# A minibinder against a WGR domain-containing protein

The starting design was a helical minibinder of 68 residues, set against an arginine-rich surface of a WGR domain-containing protein from Pacificimonas flava.

Target sequence, possibly one domain of the protein: MSANLPFKPLAFRACSENGRIARHYEIEASRDLFGGTIVETRWGRIGQRYRECRRFFPSEEEAAEYVRTILNRRAHAERRIGIPYRLF

Starting design: SEAEYMIEAFENYASETRDPEDAAMLREMAALVKAGRMDERFKELLRRAAKVLDDMQEEYEQFLRAVQ

Predicted complex (target, then binder):
């Protein structure tokens, strides 16, 4: 189906040299029992308990659009925090 | 607690963001939570912070629900 879904987990980190920024972001897709797609995200400061979210999508197209939006936000975070998220 | 998490998050984001007006807004939000004043002023600031919290959209939505 869609090559844009992270059925293998993807993790990203944004870390500054002085440690003021130490962010983790993780995203994974899976299938539910009814053919829908589950997208799980986990994020937070490295070394602390991460926040988690699960979203259910009836179609892979909708899940892929959500994932694309998330990844695009991480790709452009450098504008706001001065360092990029890098694949971890 | 949720309040403690919100204070820490807003202060961390304020220290991380490059725009001084955004940092000031986030510090005011943390101060309002510290004061126990998550009222209409706080809700207004949270709505404006949506762009600042863009790469943490899920977290923004959790904060919004916490103040309803």

The binder's first helix lay along target Arg20, Ile21, Arg23, Gln48 and Arg51, while its fourth met target Tyr25, Trp43, Arg51, Arg55 and Arg73. Two loops and the third helix added contacts with target Arg73, Arg80 and Ile81. All structures and outcomes were computed, not measured, with each predicted complex scored at its interface. Every variant was made from the best design so far.

## 1. Asp54→Gln

Asp54→Gln, in the binder loop before the fourth helix, greatly decreased predicted affinity. The aspartate had rested against target Arg73, whereas the variant had no reliable pose. Losing a negative charge beside arginine was a plausible cause.

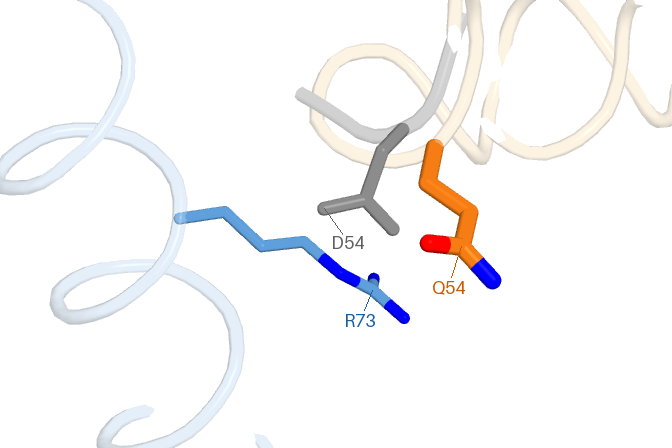
Asp54→Gln laid onto the earlier pose, with the old side chain gray, the new one orange and target Arg73 blue. Each close-up shows one of several predicted models, with close polar atoms joined by dashes; the discussion ignores those that don't recur across predictions.

## 2. Val52→Ile

Val52→Ile, in the binder's third helix, was inferior by the score. Valine's backbone had hydrogen-bonded to target Arg80, and the variant could not be placed with confidence. Isoleucine offers the same backbone groups, so that bond alone did not explain the result.

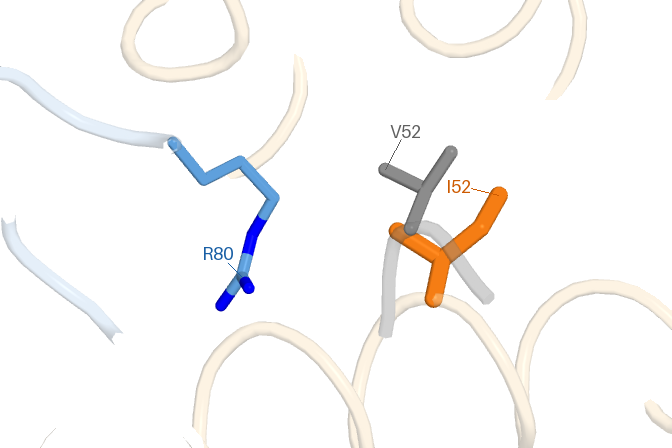
Val52→Ile beside target Arg80.

## 3. Glu58→Thr

The predicted effect of Glu58→Thr, in the binder's fourth helix, was strongly negative. Glutamate had hydrogen-bonded to target Tyr25 and lain against Trp43; with threonine, the pose became uncertain. A short, neutral side chain probably could not reproduce those interactions.

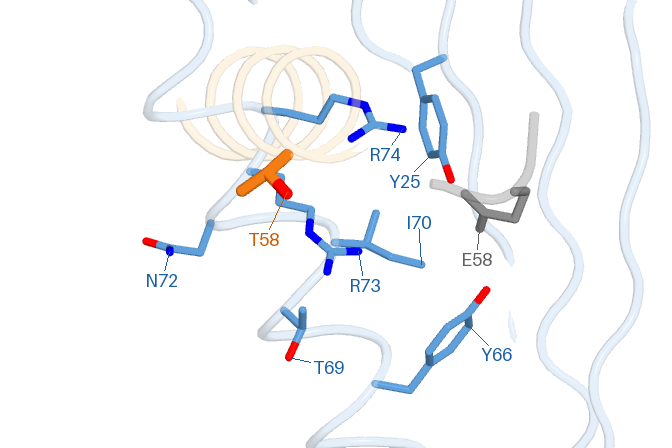
Glu58→Thr laid onto the earlier pose, among target Tyr25, Tyr66, Ile70, Arg73 and Arg74.

## 4. Glu16→Phe

Glu16→Phe, in the binder's first helix, was computed to be highly unfavorable. Glutamate had packed against target Ile21 and Arg23 and formed a salt bridge with the latter. Phenylalanine can pack but cannot pair charges, which may explain why no dependable pose emerged.

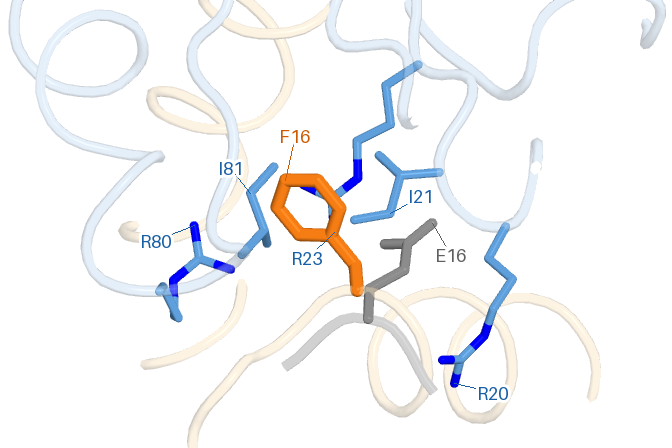
Glu16→Phe laid onto the earlier pose, near target Arg20, Ile21, Arg23, Arg80 and Ile81.

## 5. Asp54→Leu

With Asp54→Leu in the binder, predicted affinity decreased sharply. The loop's contact with target Arg73 gave way to an ill-defined complex. Leucine is roughly aspartate's shape but nonpolar, suggesting that filling the space was insufficient.

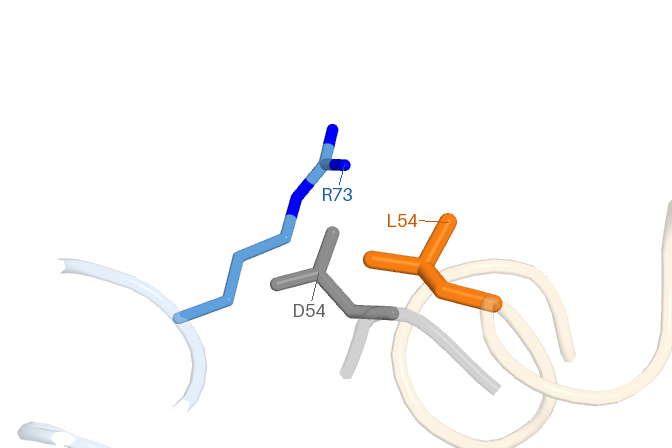
Asp54→Leu laid onto the earlier pose, beside target Arg73.

## 6. Asp54→Asn

The binder substitution Asp54→Asn was far inferior by the score. Asparagine nearly matches the aspartate that had touched target Arg73, and it can hydrogen-bond, yet it gave no trustworthy pose. Together with glutamine and leucine, it pointed to charge as the missing property.

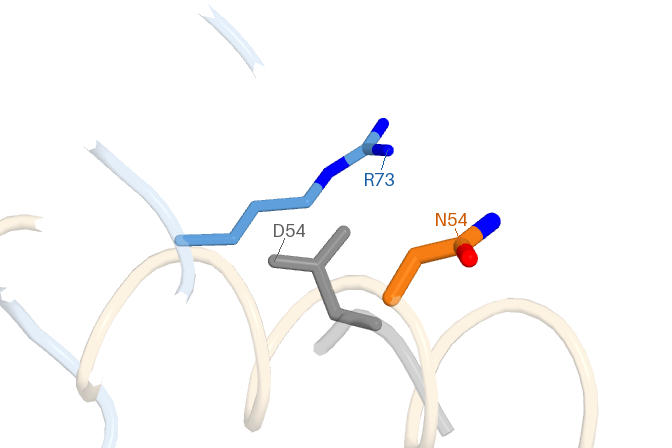
Asp54→Asn laid onto the earlier pose, next to target Arg73.

## 7. Tyr13→Leu

Tyr13→Leu, in the binder's first helix, increased predicted affinity and was carried forward. Tyrosine had leaned on target Arg23, while leucine only grazed Arg23 and Arg80. Elsewhere, binder Asp55 gained contact with target Ala77. The smaller side chain may have let neighboring surfaces settle together.

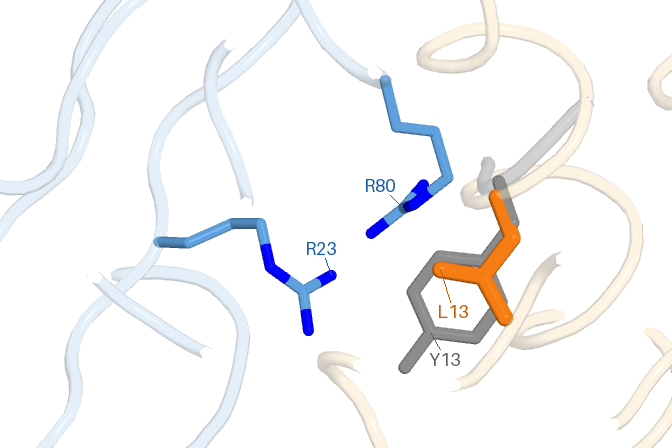
Tyr13→Leu with target Arg23 and Arg80.

## 8. Ser15→Gly

Ser15→Gly, also in the binder's first helix, had a large negative predicted effect. Serine had no consistent target contact in the best design so far, whereas glycine made a backbone hydrogen bond to target Arg20. The contacts therefore did not explain the loss, though glycine's flexibility may have weakened the helix.

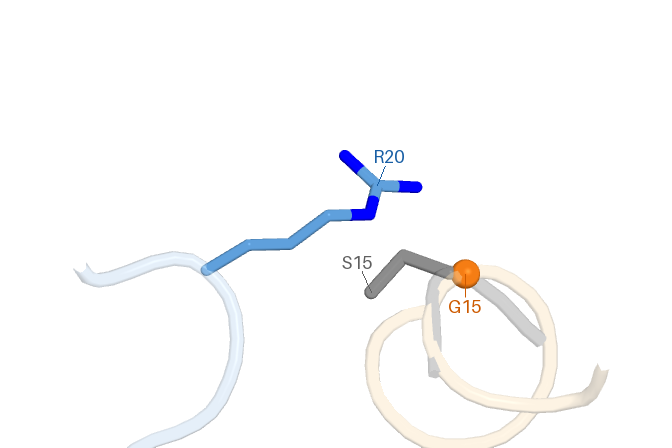
Ser15→Gly beside target Arg20.

## 9. Gln57→Pro

Gln57→Pro, at the start of the binder's fourth helix, was computed to be highly favorable and joined Leu13 in the best design so far. Both side chains rested on target Arg73, but the surrounding contacts changed. Binder Asn12 replaced Glu8 in hydrogen-bonding to target Gln48, the backbone of binder Glu16 bonded to target Arg20, and binder Leu53 met target Arg80. Binder Val52 lost its bond to target Arg80, and binder Met56 left target Arg23.

Proline restricts the backbone and is well tolerated in a helix's first turn. It may have fixed the junction of loop and helix in a shape suited to the target.

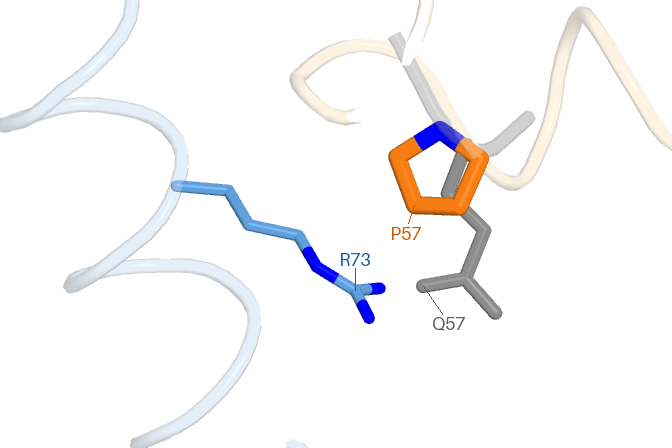
Gln57→Pro beside target Arg73.

## 10. Pro57→Ala

Pro57→Ala in the binder decreased predicted affinity by a wide margin. Proline had touched target Arg73, but alanine had no persistent partner, and the pose moved. Binder Glu58 lost hydrogen bonds to target Tyr25 and Thr41, and binder Arg18 left target Gly82. Since alanine favors helices, proline's ring seemed to matter more than helical tendency.

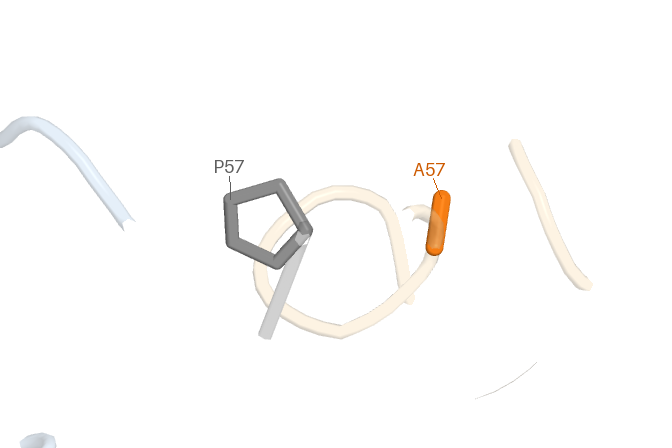
Pro57→Ala with the old binder laid onto the new pose and no target residue close enough to draw.

## 11. Glu16→Ile

The binder's Glu16→Ile variant was markedly inferior by the score. Glutamate had formed salt bridges with target Arg23 and Arg45, touched Ile21 and made a backbone hydrogen bond to Arg20. Isoleucine, like phenylalanine, left the pose uncertain, suggesting that hydrophobic bulk could not replace the carboxylate.

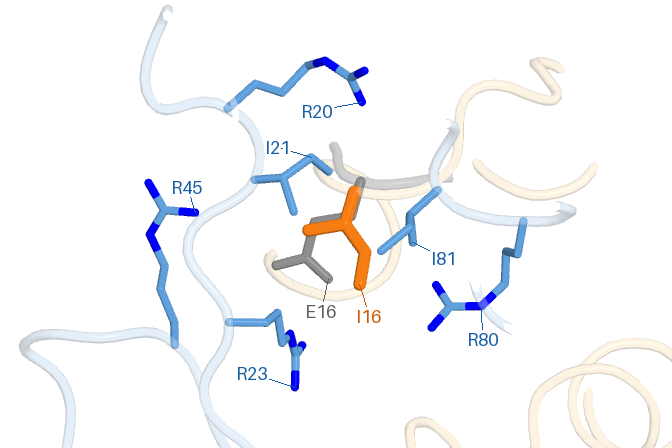
Glu16→Ile laid onto the earlier pose, near target Arg20, Ile21, Arg23 and Arg45.

## 12. Leu26→Phe

The predicted effect of Leu26→Phe, in the binder's second helix, was positive, and it was kept alongside Leu13 and Pro57. Neither leucine nor phenylalanine had a steady target contact. However, binder Asp54 gained a salt bridge to target Arg73 and a hydrogen bond to target His76, which binder Asp55 now touched too. Binder Glu16 lost its bridge to target Arg45, and binder Leu53 left target Arg80. The larger ring may have adjusted the loop indirectly, through the binder's internal packing.

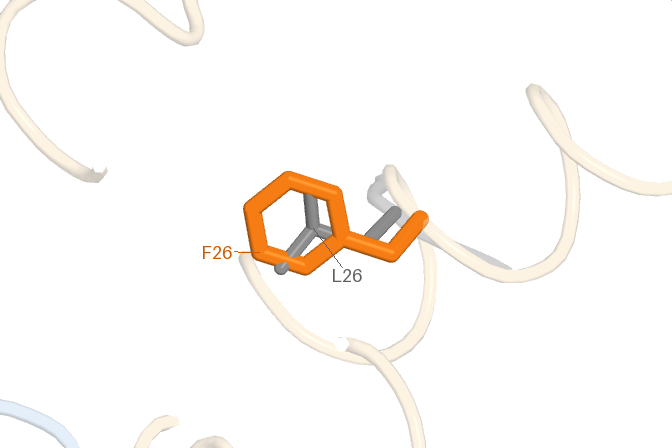
Leu26→Phe, with no target residue close enough to draw.

## 13. Asn12→Ser

Asn12→Ser, in the binder's first helix, was computed to be strongly unfavorable. Asparagine had lain against target Arg45 and hydrogen-bonded to Gln48, but serine, probably too short, only brushed them. Binder Asp54 also lost its hydrogen bonds to target Arg73 and His76.

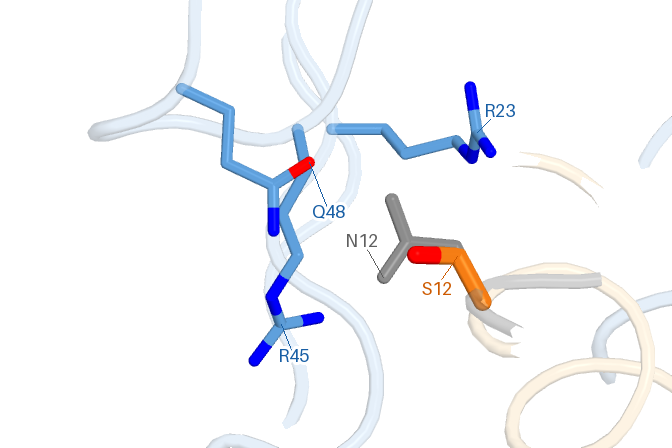
Asn12→Ser with target Arg23, Arg45 and Gln48.

## 14. Glu61→Lys

Glu61→Lys, in the binder's fourth helix, caused a large decrease in predicted affinity. Glutamate, salt-bridged to target Arg55 in the starting design, by now touched it only lightly. Lysine nevertheless left no reliable pose, perhaps because nearby arginines repelled its positive charge.

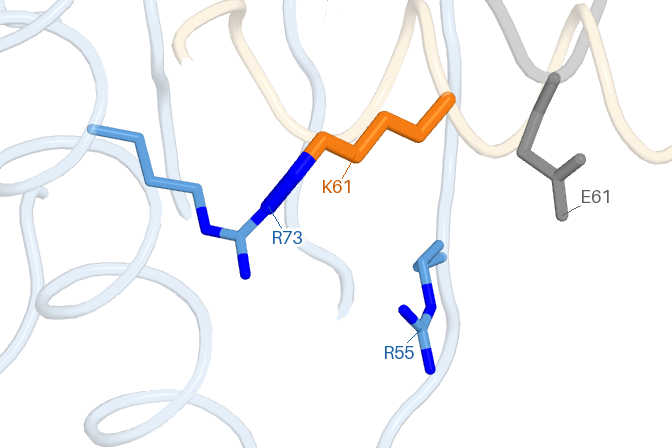
Glu61→Lys with target Arg55 and Arg73.

## 15. Asp54→Tyr

Asp54→Tyr in the binder loop had a strongly negative predicted effect. Aspartate had held target Arg73 by a salt bridge and a backbone hydrogen bond, and had also bonded to His76. Tyrosine found no steady partner, and the binder shifted. Its Val52 met target Arg80, but its Glu8 and Asn12 lost interactions with target Gln48, and its Glu16 lost the bond to target Arg20. This again suggested a need for the compact, charged aspartate.

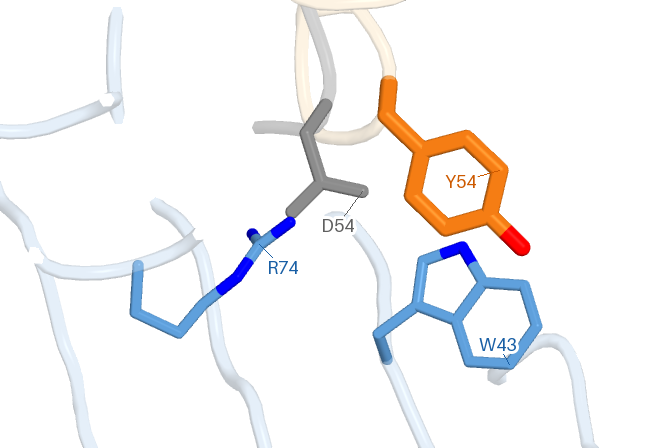
Asp54→Tyr with the old binder laid onto the new pose, near target Trp43 and Arg74.

## 16. Pro57→Ala

Pro57→Ala, now in the binder carrying Phe26, was again far inferior by the score. Proline had nestled against target Ile70 and Arg73, whereas the alanine variant could not be positioned reliably. Phe26 apparently did not make proline dispensable.

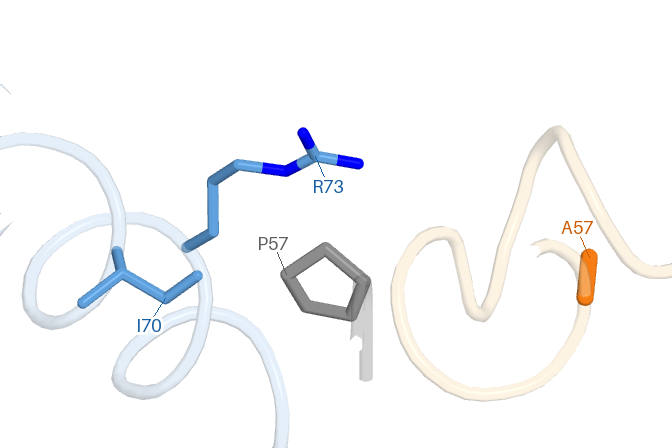
Pro57→Ala laid onto the earlier pose, beside target Ile70 and Arg73.

## 17. Arg18→Ile

Arg18→Ile, in the loop after the binder's first helix, left predicted affinity essentially unchanged and was not kept. Isoleucine preserved the backbone-to-backbone hydrogen bond with target Arg80 and the packing against Arg80, Ile81 and Gly82. A bond to the backbone of target Arg79 disappeared, as did one between binder Ser15 and target Arg20. The position seemed to depend more on backbone and packing than on charge.

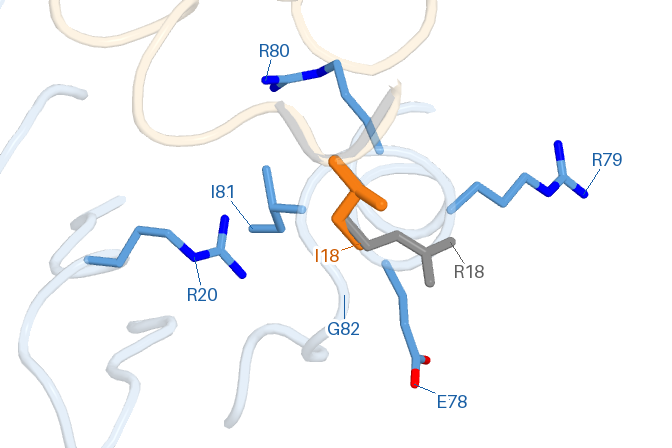
Arg18→Ile with target Arg20 and Glu78 through Gly82.

## 18. Thr17→Tyr

Thr17→Tyr, in the same binder loop, was computed to be very unfavorable. Threonine had both touched and hydrogen-bonded to target Arg80; tyrosine only packed against Arg80 and Ile81. Binder Asp54 switched its salt bridge from target Arg73 to Arg80, which binder Val52 also touched, while binder Asp54 and Asp55 lost their interactions with target His76. The bulky ring probably disturbed how both loops met the target.

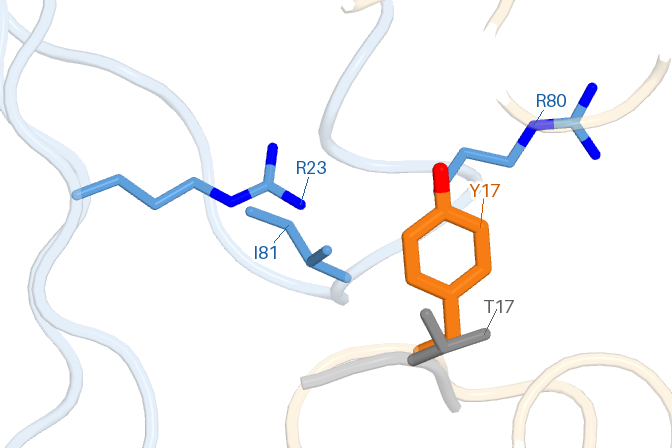
Thr17→Tyr with target Arg23, Arg80 and Ile81.

## The final design and what the target favors

The best design overall combined Tyr13→Leu, Gln57→Pro and Leu26→Phe. It was far superior to the start by the score, and its interface was predicted with confidence.

Final design: SEAEYMIEAFENLASETRDPEDAAMFREMAALVKAGRMDERFKELLRRAAKVLDDMPEEYEQFLRAVQ

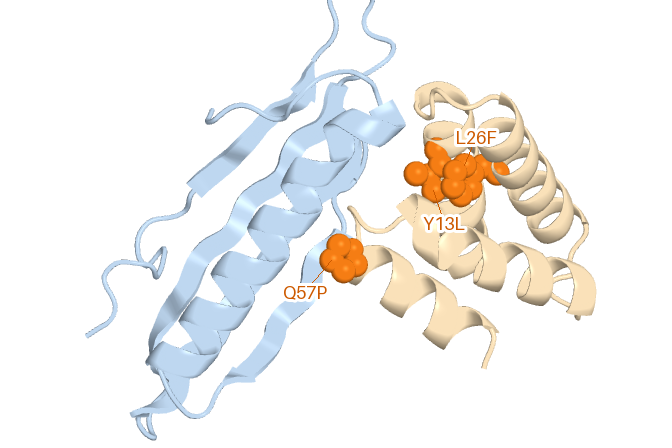
The final complex, with the target pale blue, the binder pale orange and side chains that differ from the start as orange spheres.

The predictions favored well-placed acidic residues facing this basic surface. Binder Glu16 paired with target Arg23, binder Asp54 with target Arg73 and His76, and binder Glu58 with target Tyr25, Thr41 and Arg74. They also favored polar side chains of suitable reach, with binder Asn12 at target Gln48 and binder Thr17 at target Arg80. Binder Asp55, Glu59 and Gln62 contributed contacts but were never varied.

Within the binder, the predictions preferred proline at 57, leucine over tyrosine at 13 and phenylalanine over leucine at 26, while position 18 accepted arginine or isoleucine. They argued against neutral replacements for the central acids, lysine at 61, glycine at 15, a shorter side chain at 12 and extra bulk at 17 or 52.